# Changing a nanobody against a ferredoxin domain protein

The target is a (2Fe-2S) ferredoxin domain-containing protein from Actinomycetes.

Target sequence: MRDYVTVCRGCCCGTVKKHPDFDHEHQLARLRELAAGSGGRLSVRTADCLDACESSNVLVVKPRGQQPVWLGFALDDGVVDDVASWLEEGGPLPERLALNRVSPPKPVKKSKRK

Starting nanobody, numbered sequentially along the chain: EVQLVESGGGLVQPGGSLRLSCAASGFTSNILILSWVRQAPGKGLEWVATIAVDDDYIDYVDSVKGRFTISRDNAKKSLYLQMNSLRAEDTAVYYCAALESTGGPGGSRKTYRGQGTLVTVSS

Every structure and binding outcome here is predicted by computer, and none has been measured.

## G107->S + R109->L

Changing the binder's CDR3 with G107->S + R109->L is expected to hurt badly, and the variant has no reliable predicted pose. G107 only grazes the target, but R109 forms a salt bridge with target D82 and hydrogen bonds to N100 and the R96 backbone. Leucine's side chain can do none of this, making it the likelier culprit. The starting design remains the reference.

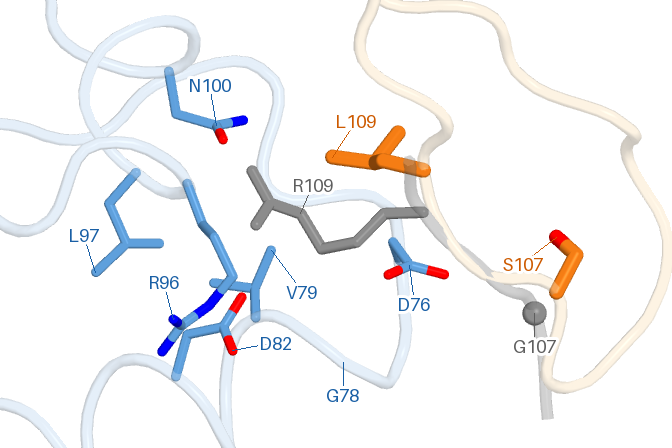
R109->L + G107->S near target D76, D82, R96 and N100, with old side chains in gray, new ones in orange and target residues in blue. These views use one predicted model apiece and draw its polar contacts as dashes; the description keeps to bonds found in a majority of the models.

## R109->W

On its own, R109->W is also expected to hurt severely. Besides its polar contacts, the arginine lies against target D76, G78 and V79. Tryptophan offers plenty of packing surface, yet the variant cannot be placed with confidence. A rigid, uncharged ring probably suits this acidic patch poorly.

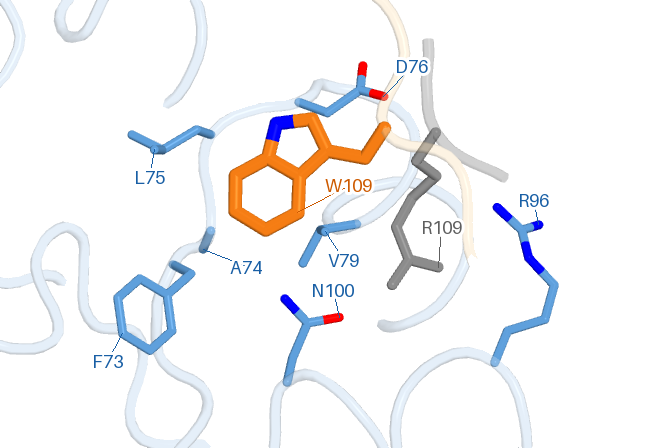
R109->W among target F73, L75, D76, V79, R96 and N100.

## L32->M + L99->H

The binder changes L32->M + L99->H are expected to hurt a great deal. In the reference, L32 in CDR1 rests on target F73, while binder L99 in CDR3 meets the target's own L99. No dependable pose emerges afterward. Polar histidine may spoil a hydrophobic contact, though methionine could share the blame.

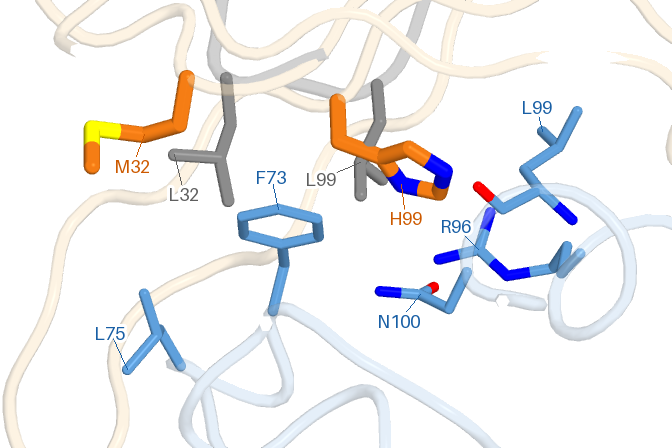
Binder L99->H + L32->M beside target F73, L75, R96, L99 and N100.

## D55->E + S101->D

Pairing D55->E in CDR2 with S101->D in CDR3 is expected to hurt. Binder D55 only brushes target K18, E54 and F73, whereas S101 hydrogen bonds to target D76. Aspartate at 101 would replace a hydroxyl with a negative charge beside another one. Repulsion is plausible, but the new pose is too uncertain to show it.

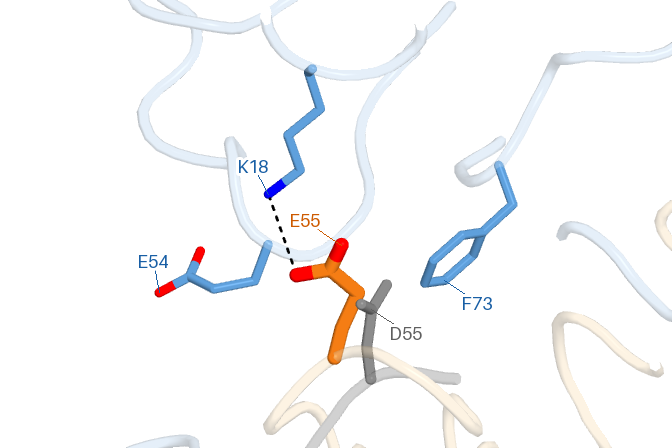
D55->E next to target K18, E54 and F73.

## D59->S + L99->F

This variant carries D59->S + L99->F, a combination expected to hurt. Binder D59, in CDR2, hydrogen bonds to both the side chain and backbone of target S103, which a shorter serine may not reach. Phenylalanine keeps binder position 99 hydrophobic but may crowd target L99. Without a trustworthy pose, both explanations stay open.

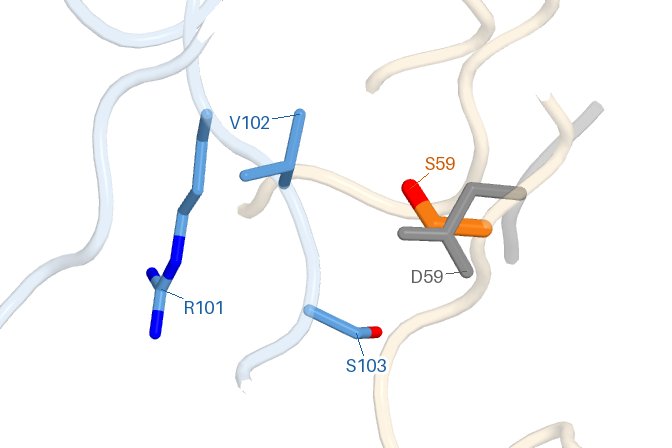
D59->S alongside target R101, V102 and S103.

## R109->A

Trimming the binder side chain with R109->A is expected to hurt greatly, leaving no convincing placement. Alanine is too small to crowd anything, but it cannot reach target D82, R96 or N100. This suggests that losing arginine's interactions is enough to explain the leucine and tryptophan results too.

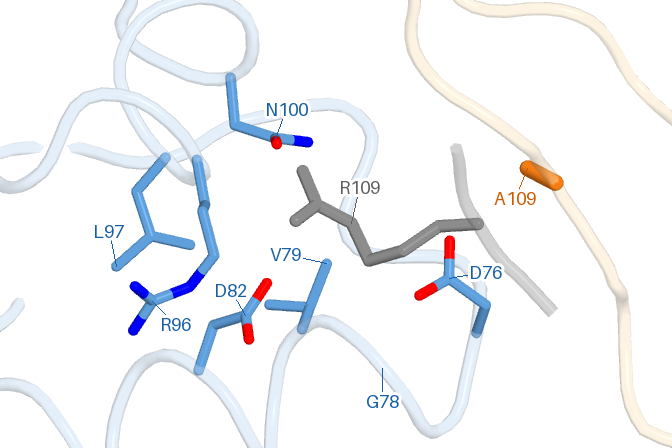
R109->A laid onto the earlier design's pose, near target D76, V79, D82, R96 and N100.

## S108->T + R109->K

Together, S108->T + R109->K are expected to help, and this variant becomes the reference. Lysine keeps the salt bridge to target D82, the hydrogen bond to the R96 backbone and the packing against G78 and V79, while giving up contact with D76 and N100. T108, like the serine before it, hardly touches target D76.

Elsewhere, binder P105 gains contact with target H26, while binder A52 and Y57 lose target F73 and V102, respectively. The retained charge probably explains why lysine is tolerated, but these mixed shifts do not clearly explain the gain.

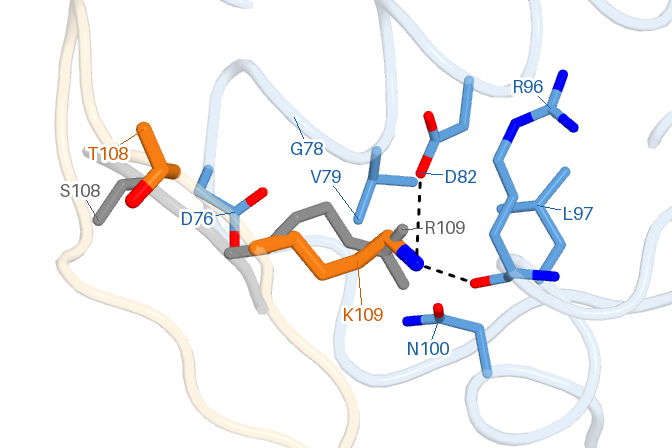
R109->K + S108->T near target D76, G78, V79, D82 and R96.

## Y57->F + K109->R

Little difference is expected from Y57->F + K109->R, so the reference stands. In CDR2, phenylalanine keeps tyrosine's contacts with target E54, S55 and F73 and adds V102. Arginine regains target N100 and forms a salt bridge with D76, but sits near the positive R96. Meanwhile, binder D55 loses a salt bridge to target K18, and P105 leaves target D23 and H26. The gains and losses may cancel.

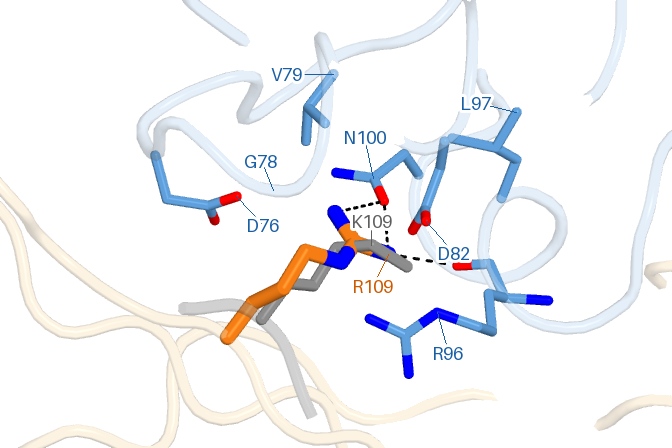
K109->R with target D76, D82, R96 and N100.

## I33->Y + S101->M

Making I33->Y + S101->M is expected to hurt sharply, and the prediction settles on no reliable pose. Binder I33, in CDR1, sits against target F73, where tyrosine may be too bulky. Methionine at 101 also removes the hydroxyl that bonds to target D76. Either change could be responsible.

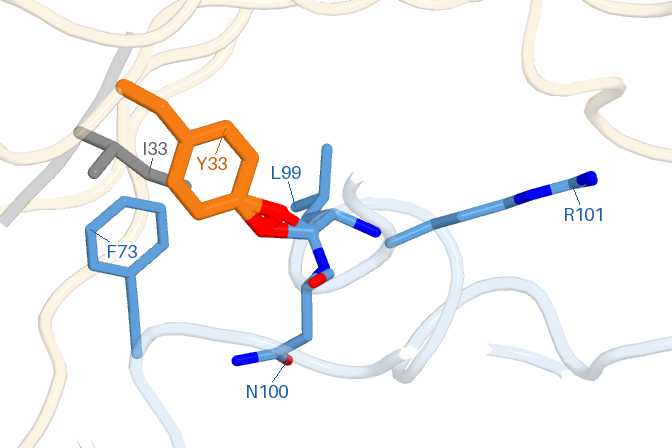
I33->Y beside target F73, L99, N100 and R101.

## I33->A + T108->R

The changes I33->A + T108->R are expected to hurt heavily. Alanine would shrink the hydrophobic surface offered to target F73, while arginine puts a long, charged side chain where threonine only skims target D76. Lost packing is a reasonable guess, though the complex is too uncertain to check it.

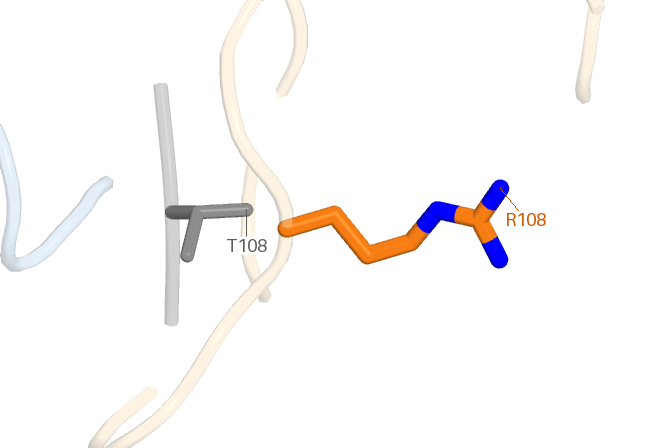
T108->R, with no target residue close enough to be drawn.

## I33->L + S101->D

With I33->L + S101->D, the changes are again expected to hurt badly, and no credible pose results. Leucine has isoleucine's size but branches differently, which could disturb the fit against target F73. Aspartate again replaces the serine that bonds to target D76. Both variants containing S101->D fare poorly, but neither tests it alone.

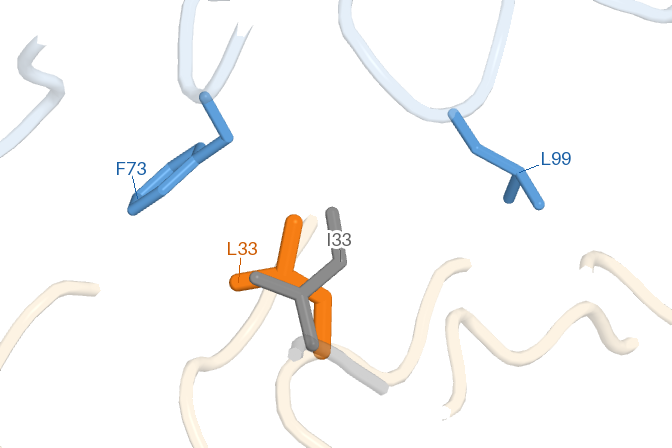
I33->L next to target F73 and L99.

## Y57->N

The single change Y57->N is expected to hurt severely. In the reference, the binder's tyrosine lies across target E54, S55 and F73, and with asparagine the nanobody has no confident placement. A small polar amide probably cannot replace the broad packing surface of an aromatic ring.

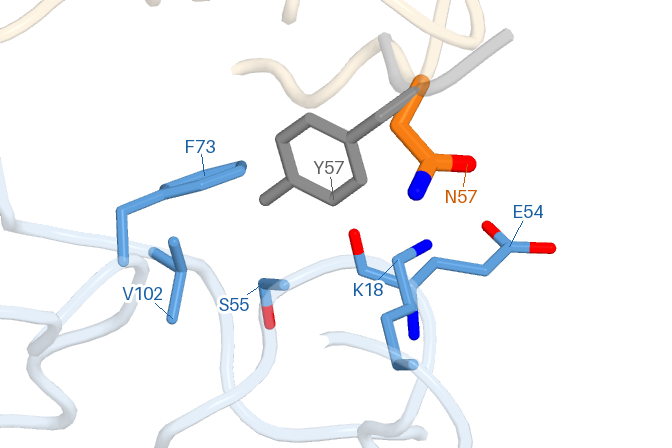
Y57->N laid onto the earlier design's pose, near target K18, E54, S55, F73 and V102.

## G106->H + K109->H

Putting histidines into CDR3 with G106->H + K109->H is expected to hurt. H106 hydrogen bonds to target D77, replacing a bond from glycine's backbone. H109 hydrogen bonds to target D76 and D82, but lacks lysine's salt bridge and its bond to the R96 backbone.

Farther away, binder W47 loses its packing against target R101 and V102, as does binder D59 against S103. Mostly neutral histidine seems a poor substitute for lysine, though the change at 106 may contribute.

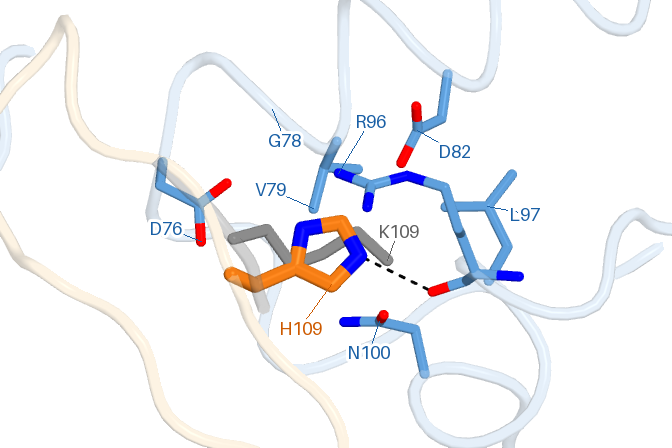
K109->H among target D76, G78, V79, D82 and R96.

## K109->R

Taken alone, K109->R is expected to hurt. Arginine keeps lysine's contacts and adds a salt bridge to target D76 and a hydrogen bond to N100. Binder A52 and Y57 also regain target F73 and V102. However, binder P105 loses target D23 and H26, and W47 loses target V102.

Lysine may let the whole loop sit better, even though arginine looks richer locally. Since this same change comes out about even when paired with Y57->F, the phenylalanine appears to offset its cost.

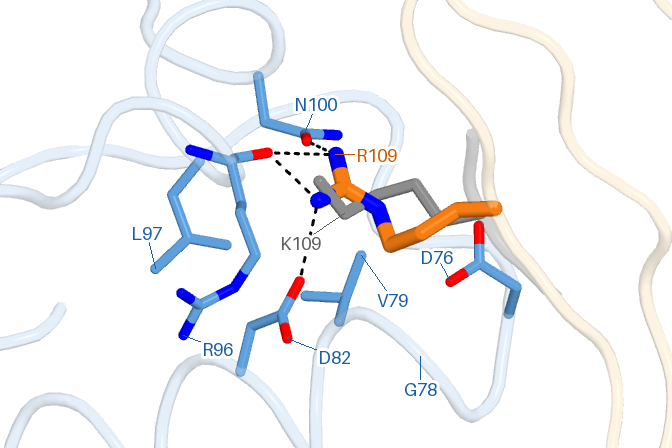
K109->R beside target D76, V79, D82, R96 and N100.

## G104->N

In CDR3, G104->N is expected to help, and it is carried into the new reference. Glycine only brushes target F22, L75, D76 and D77. Asparagine nestles against F22, D23, H26 and D76 and hydrogen bonds to the D23 backbone.

Binder S101 also gains a bond to the backbone of target L75, although P105 lets go of D23. The amide seems to fill unused space without adding charge between the target's aspartates.

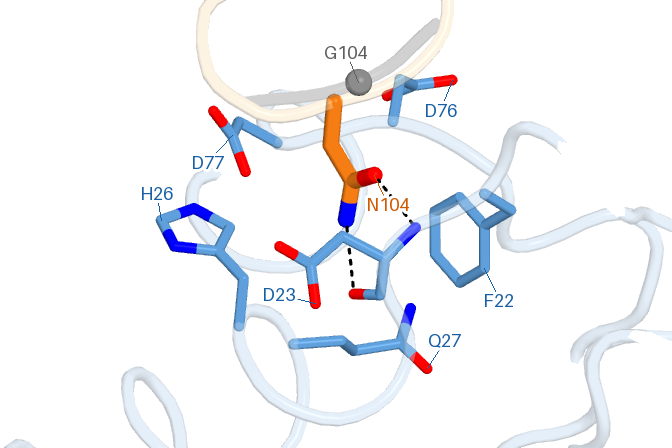
G104->N among target F22, D23, H26, Q27, D76 and D77.

## Y57->F + T111->V

Combining Y57->F + T111->V is expected to help, so both changes are kept. F57 holds on to target E54, S55 and F73 and adds V102. In CDR3, V111 touches target L99 as threonine does, with a methyl in place of the hydroxyl.

Elsewhere, binder I33 gains packing against target L99, A52 meets target F73, and K109 hydrogen bonds to target N100. Both changes remove a hydroxyl near hydrophobic target residues, which may improve the match. The earlier comparison supports a role for F57, but valine's own contribution is untested.

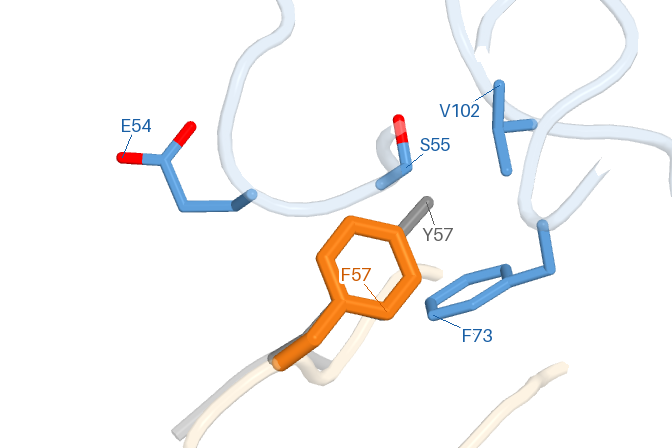
Y57->F beside target E54, S55, F73 and V102.

## The resulting design

The best design overall carries Y57->F + G104->N + S108->T + R109->K + T111->V. Compared with the start, these changes are expected to help greatly, although the predicted interface is only moderately confident.

Final sequence: EVQLVESGGGLVQPGGSLRLSCAASGFTSNILILSWVRQAPGKGLEWVATIAVDDDFIDYVDSVKGRFTISRDNAKKSLYLQMNSLRAEDTAVYYCAALESTGNPGGTKKVYRGQGTLVTVSS

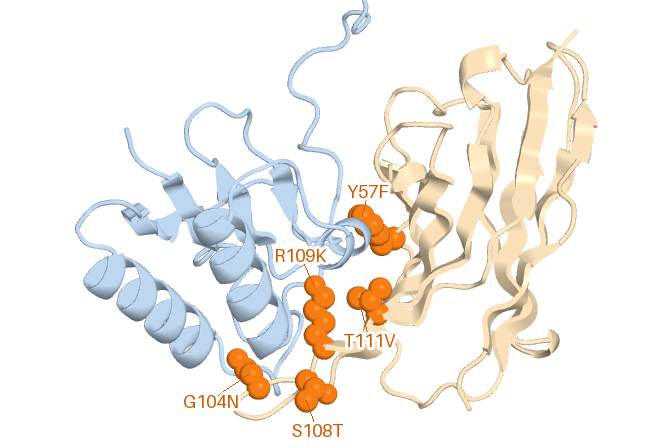
The whole final complex, with the target in pale blue, the binder in pale orange and side chains that differ from the start as orange spheres.

## What this target wants from a binder

The predictions favor a long, positive side chain at binder position 109, reaching target D82 and the R96 backbone. Lysine does better than arginine in a direct comparison. Nearby, they favor asparagine at 104 against target F22, D23 and H26. The best design also keeps serine at 101 and glycine at 106, bonded to target D76 and D77.

Around target F73 and L99, the preference is for well-fitted hydrophobic groups: an aromatic ring at binder position 57, apparently best as phenylalanine, alongside binder I33, L99 and V111. Binder D59 supplies hydrogen bonds to target S103. Framework residues W47 and R113 add packing and a salt bridge, though neither is varied.

The clearest things to avoid are uncharged residues at 109 and asparagine in place of the ring at 57. Variants altering binder L32, I33, D59, L99, S101 or G106 also fare poorly in the predictions, but those changes always come in pairs, so their individual costs remain uncertain.